# Nanobody substitutions against an anti-sigma factor antagonist

The target is an anti-sigma factor antagonist from Eubacteriales.

Target sequence: MAVAYTTHNRMLTVALSGDIDHHRVKGLVQDLEREIDEVLPRQLIVDCAGITFMDSSGIAVLLRLWQRMEELAGTIQVTGLPDQPARVLRAAGLQRLIPLT

Starting nanobody, numbered sequentially along the chain: QVQLQESGGGLVQAGGSLRLSCAASGFTSPFHVAGWYRQAPGKEREFVAAINSHGDERYADSVKGRFTISRDNAKNTVYLQMNSLKPEDTAVYYCAARFLEFADVILYWGQGTQVTVSS

Every structure and binding outcome here comes from prediction, not measurement.

## Step 1: D56L

The starting nanobody is the first template, the design to beat. Its D56, in CDR2, only grazes the target's E38 and L40. What does a leucine do here?

Result: The modelled interface improves, and D56L joins the template. L56 rests against the target's V39, while the binder's H32 gains a hydrogen bond to D37 and its R98 settles against R68. The likely benefit is a new hydrophobic contact and one less negative charge beside the acidic E38.

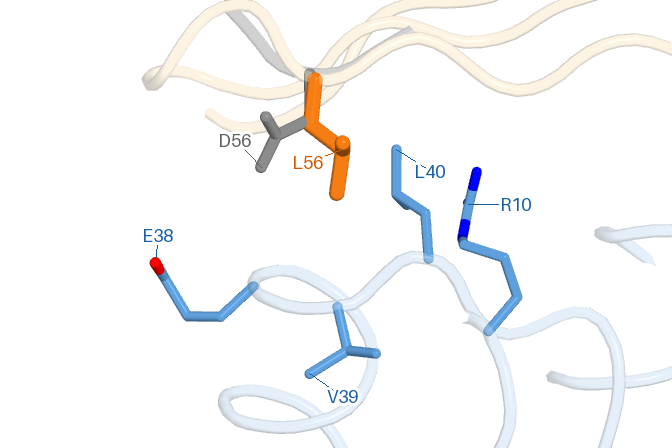
D56L near target residues R10, E38, V39 and L40, with the old side chain gray, the new one orange and the target's residues blue. These views use one predicted model apiece and draw its polar contacts as dashes; the description keeps to bonds found in a majority of the models.

## Step 2: H32D+R98I

The binder's H32, in CDR1, touches and hydrogen-bonds to the target's D37. Its R98, in CDR3, forms salt bridges with E33 and D37 and lies against the like-charged R68. How does H32D+R98I fare?

Result: It underperforms badly in silico, with no reliable pose, and the template stays. Aspartate probably repels D37, and isoleucine cannot form salt bridges, but their separate costs are unknown.

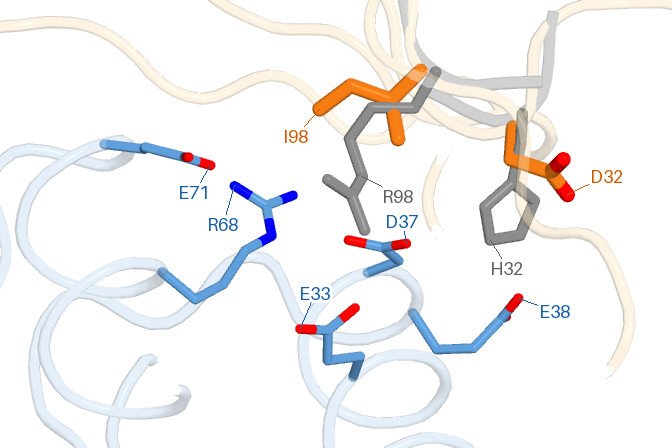
H32D+R98I laid onto the template's pose, with target residues E33, D37, E38, R68 and E71.

## Step 3: N52T+R98A

In CDR2, the binder's N52 hydrogen-bonds to the target backbone at D37 and E38 and contacts L40. Its R98 pairs with E33 and D37. What follows from N52T+R98A?

Result: The modelled interface deteriorates sharply, and neither substitution is kept. No dependable pose emerges. Threonine may not reach the backbone as asparagine does, and alanine removes the charge pairing, so either could be responsible.

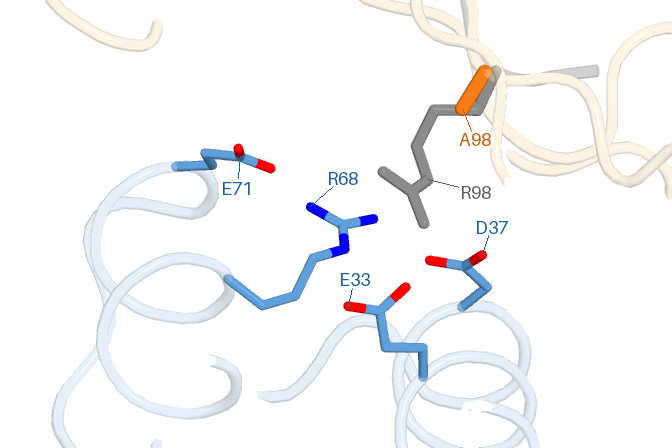
R98A overlaid on the template's pose, beside target residues E33, D37, R68 and E71.

## Step 4: H54F+Y59V

The binder's H54 hydrogen-bonds to the target's E38, while Y59, also in CDR2, has no lasting target contact. How does H54F+Y59V compare with the template?

Result: With no trustworthy pose, it falls far behind in silico and is dropped. Phenylalanine keeps a ring but lacks the nitrogens needed for the hydrogen bond. Y59V could also matter, perhaps by disturbing the nanobody's own structure.

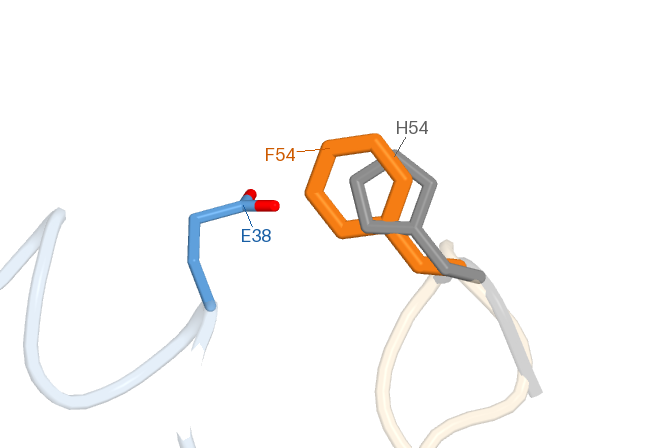
H54F placed on the template's pose, next to the target's E38.

## Step 5: E57T

The binder's E57, in CDR2, uses its backbone to hydrogen-bond to the target's R10. What happens when its side chain becomes threonine?

Result: The variant underperforms in silico, so E57 stays. T57 merely brushes the target's L40, and both the R10 bond and the bond from the binder's H32 to D37 disappear. The binder's A50 gains contact with L40 and its D104 a salt bridge with K26, apparently without making up the loss. Since the R10 bond came from the backbone, the effect may be indirect, through loop shape or weaker charge attraction.

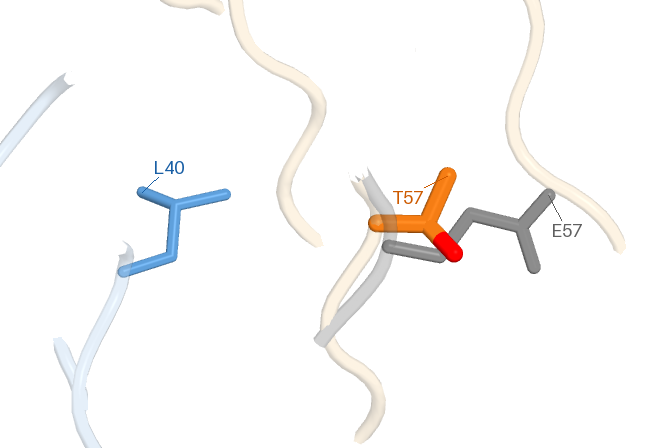
E57T beside the target's L40.

## Step 6: A50F+S53R

Two small CDR2 residues make only glancing contact, A50 with the target's L40 and S53 with its E38. What comes of enlarging both with A50F+S53R?

Result: A large deterioration of the modelled interface leaves the template unchanged. The variant cannot be placed with confidence. Phenylalanine may crowd the space beside L40, though the arginine could also be at fault despite the nearby negative charge.

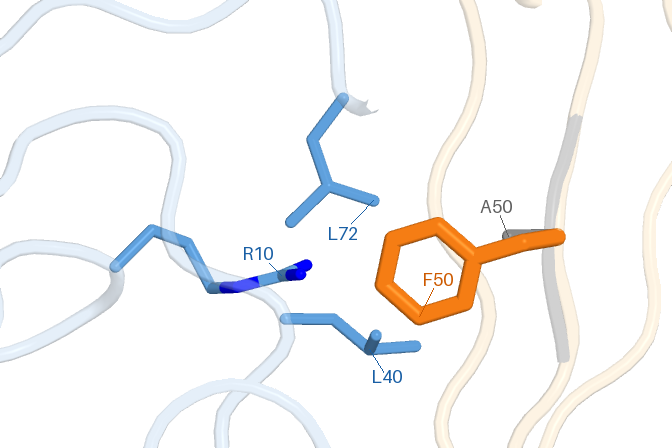
A50F laid onto the template's pose, with target residues R10, L40 and L72.

## Step 7: N52T+R98I

The binder's N52 holds the target backbone at D37 and E38, and its R98 bridges to E33 and D37. How does N52T fare when paired with isoleucine at position 98?

Result: This pair underperforms by a wide margin in silico, yields no reliable pose and is set aside. Hydrophobic bulk at 98 does not rescue the combination from step 3. Lost polar bonds are a plausible cause, but both variants carry N52T, so the blame cannot be divided.

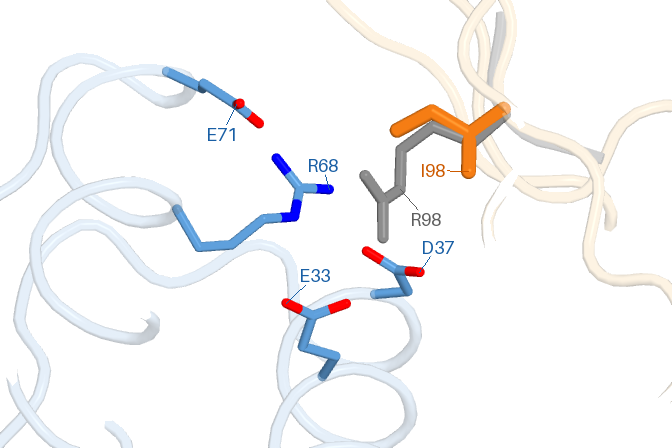
R98I overlaid on the template's pose, among target residues E33, D37, R68 and E71.

## Step 8: R58D+R98Q

The binder's R58, in CDR2, hydrogen-bonds to the target backbone at L40, L72 and A73. It leans on L40 and R42, close to the positive charges of R10 and R42. The binder's R98 pairs with E33 and D37. What does R58D+R98Q do?

Result: The modelled interface deteriorates severely, no clear pose remains, and both arginines are retained. Aspartate might suit the nearby positive charges, but it is short and cannot donate arginine's hydrogen bonds. Glutamine at 98 also gives up the salt bridges, which may matter as much.

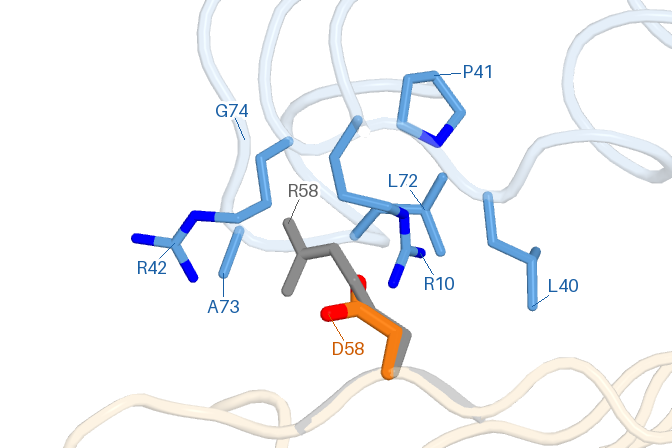
R58D placed on the template's pose, with target residues R10, L40, P41, R42, L72, A73 and G74.

## Step 9: V33W+A50G

The binder's V33, in CDR1, sits against the target's D37, and its A50 lightly touches L40. What if the first grows and the second shrinks, as in V33W+A50G?

Result: The variant greatly underperforms in silico and is discarded, its pose uncertain. Tryptophan may be too large for the space valine fills, and glycine may loosen the start of CDR2.

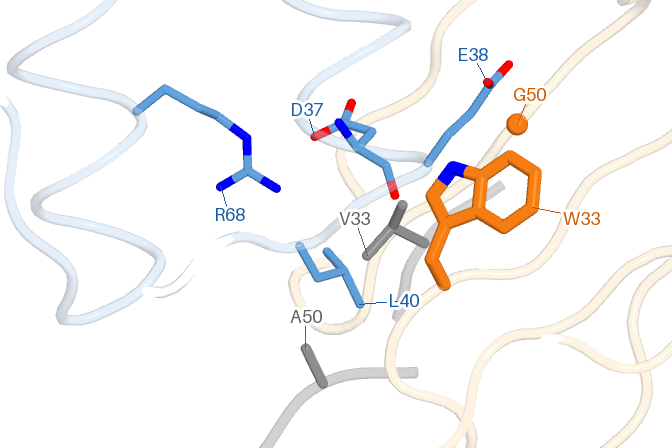
V33W+A50G with target residues D37, E38, L40 and R68.

## Step 10: H32N+F99Q

The binder's H32 contacts and hydrogen-bonds to the target's D37, whereas F99, in CDR3, has no consistent partner on the target. How does H32N+F99Q perform?

Result: It outperforms the template in silico and takes its place. N32 still touches D37, without the hydrogen bond, and Q99 makes no stable contact. The binder's V33 now also reaches the target's L40, and its L100 meets E33. The loops may be settling more closely, but neither substitution can be credited alone.

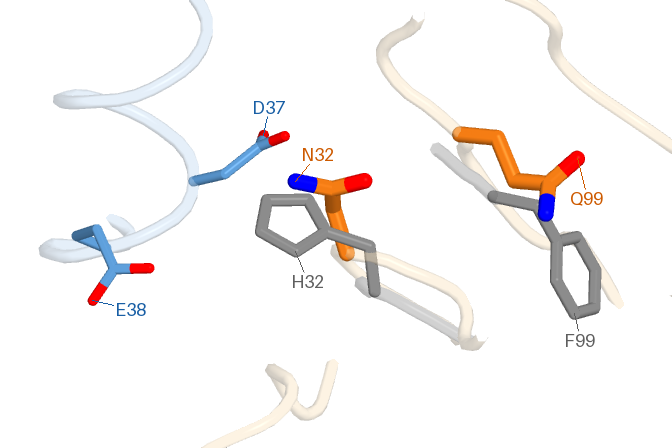
H32N+F99Q with target residues D37 and E38.

## Step 11: V33H

The binder's V33 now lies against both D37 and L40 of the target. What is the effect of histidine here?

Result: The modelled interface deteriorates drastically, leaving no credible pose, and valine stays. This single substitution suggests that the site favors a compact, nonpolar side chain over a larger ring, which also fits the tryptophan variant in step 9.

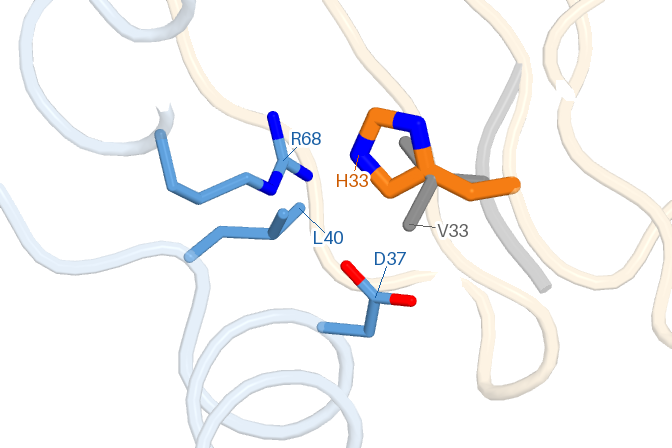
V33H laid onto the template's pose, near target residues D37, L40 and R68.

## Step 12: N32S+D104G

The binder's N32 touches the target's D37, and D104, in CDR3, has no persistent target contact. What does shortening both with N32S+D104G do?

Result: The modelled interface improves, and both substitutions enter the template. S32 keeps the D37 contact and adds a hydrogen bond, while G104 skims the target's Q30. The binder's L100 loses touch with E33. Serine's hydroxyl plausibly suits the carboxylate, and removing D104 may ease the approach to an acidic helix, but the step does not separate these effects.

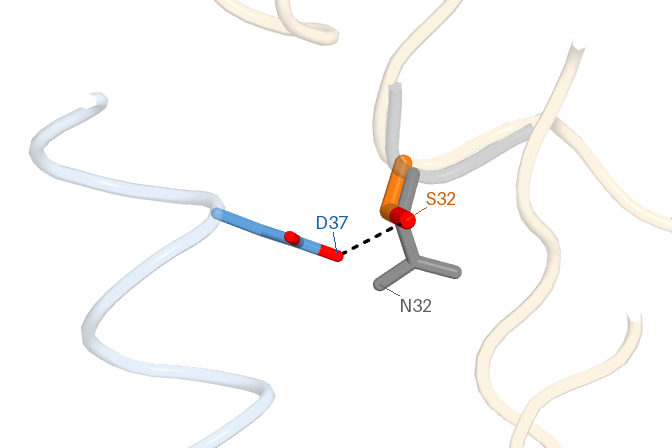
N32S beside the target's D37.

## Step 13: N52R

The binder's N52 still bonds to the backbone of the target's D37 and E38 and contacts L40. How does an arginine fare beside these two acidic residues?

Result: N52R underperforms heavily in silico, gives no dependable pose and is not adopted. Opposite charge is apparently not enough. Arginine is probably too long for a place where a short amide meets the target's main chain.

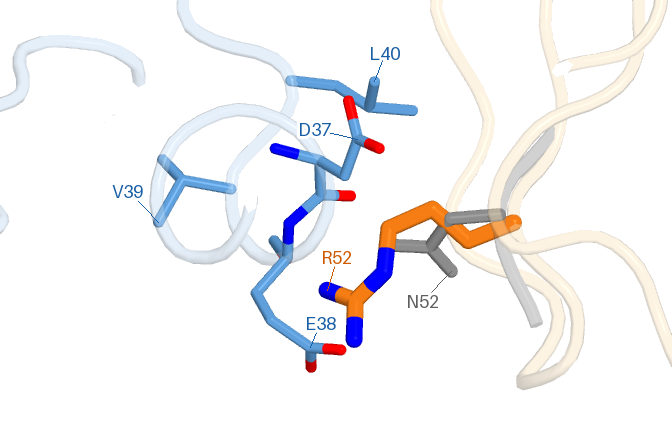
N52R overlaid on the template's pose, with target residues D37, E38, V39 and L40.

## Step 14: N52S

Given the same bonds from the binder's N52 to the target backbone at D37 and E38, what happens with a small, polar serine?

Result: The modelled interface deteriorates, though less than with arginine, and N52 remains. S52 keeps the contact with the target's L40 but loses the backbone bonds, and the binder's H54 loses its bond to E38. Serine seems to fit the space while lacking asparagine's reach.

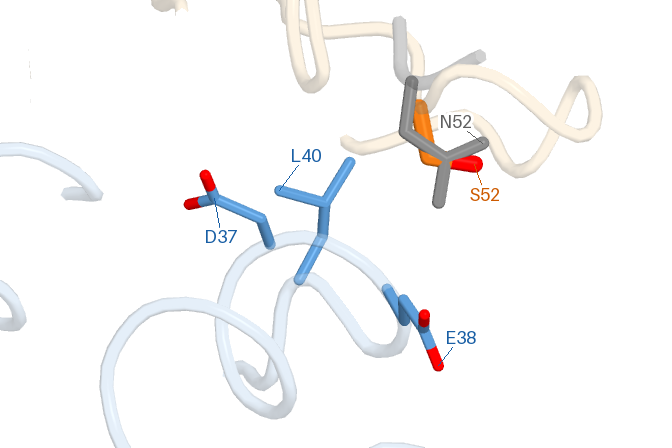
N52S with target residues D37, E38 and L40.

## Step 15: F102W

The binder's F102, in CDR3, hydrogen-bonds through its backbone to the target's Q30. What does the larger ring of tryptophan do?

Result: The variant performs about the same in silico, and the template keeps F102. W102 makes the same bond to Q30, probably because a main-chain contact can be made with either aromatic side chain attached.

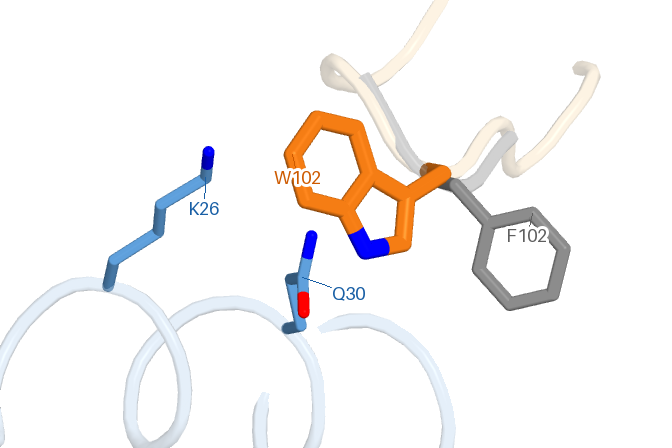
F102W near target residues K26 and Q30.

## Step 16: V33H+R98K

The binder's V33 contacts the target's D37 and L40. In this template, R98 forms salt bridges with the target's E33, D37 and E71, lying against R68 and near R64. How does V33H+R98K compare?

Result: It underperforms by a large margin in silico, has no reliable pose and is rejected. V33H alone was very damaging in step 11 and could explain this outcome, so whether lysine can stand in for arginine remains open.

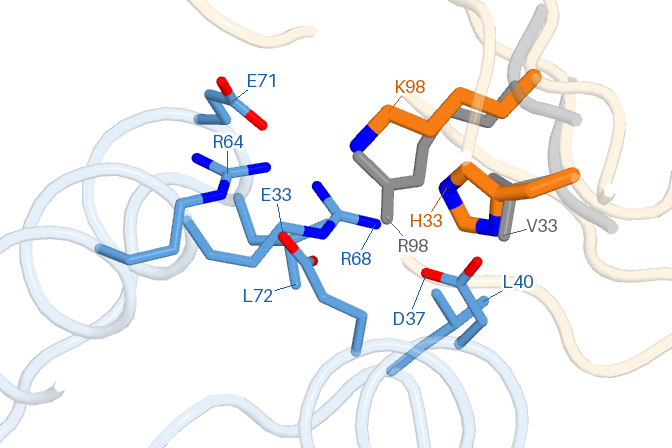
V33H+R98K placed on the template's pose, with target residues E33, D37, L40, R64, R68, E71 and L72.

## Step 17: A50I+R98W

The binder's A50 just grazes the target's L40, and its R98 pairs with E33, D37 and E71. What do the more hydrophobic side chains of A50I+R98W bring?

Result: The modelled interface deteriorates greatly, and the template stands. I50 contacts the target's L40 and L72, while W98 lies against R68, E71 and L72 and hydrogen-bonds to E71. The binder's R58 trades a bond to the backbone of L40 for one to that of A73, its V105 backbone bonds to E33, and its F47 loses contact with L72. The added packing probably cannot replace the salt bridges, although I50 may also displace its neighbors.

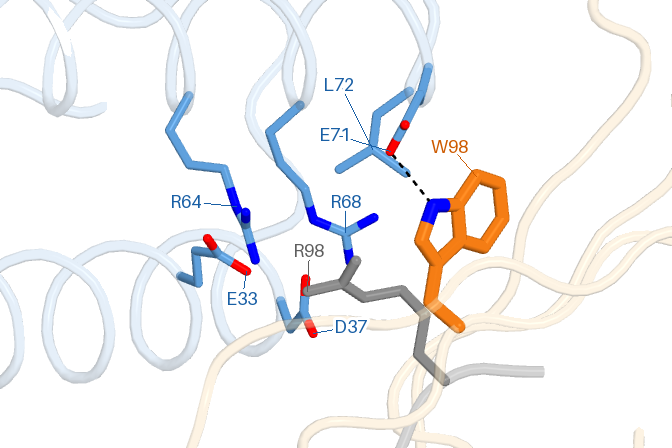
R98W among target residues E33, D37, R64, R68, E71 and L72.

## The final design and what the target wants

The best design is the template from step 12. It carries H32S+D56L+F99Q+D104G relative to the start, which it far outperforms in silico, and its interface is predicted with confidence.

Final sequence: QVQLQESGGGLVQAGGSLRLSCAASGFTSPFSVAGWYRQAPGKEREFVAAINSHGLERYADSVKGRFTISRDNAKNTVYLQMNSLKPEDTAVYYCAARQLEFAGVILYWGQGTQVTVSS

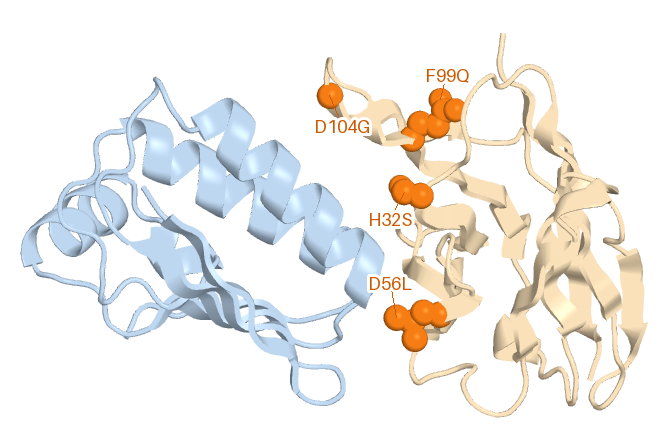
The final complex, with the target pale blue, the binder pale orange and side chains that differ from the start as orange spheres.

The predictions favor well-placed hydrogen-bond donors facing the target's acidic helical surface. On the binder, that means arginine at 98 for E33, D37 and E71, asparagine at 52 for the backbone of D37 and E38, histidine at 54 for E38, and a small neutral donor such as serine at 32 for D37. The binder's R58 adds bonds to the target backbone at L40, P41 and L72.

Beside these, the models favor nonpolar side chains of modest size: valine at 33 against the target's D37 and L40, and leucine at 56 against V39. The framework contributes Y37, bonded to the target's E71 backbone, F47 against L72 and A73, and D61 paired with R42, although none of these was varied.

The predictions argue against a ring at binder position 33, a longer or shorter residue at 52, and threonine at 57. Replacing A50, H54, R58 or R98, or putting an acid at 32, also looks costly, though that evidence comes only from paired substitutions. Position 102, which meets the target through its backbone, accepts either phenylalanine or tryptophan.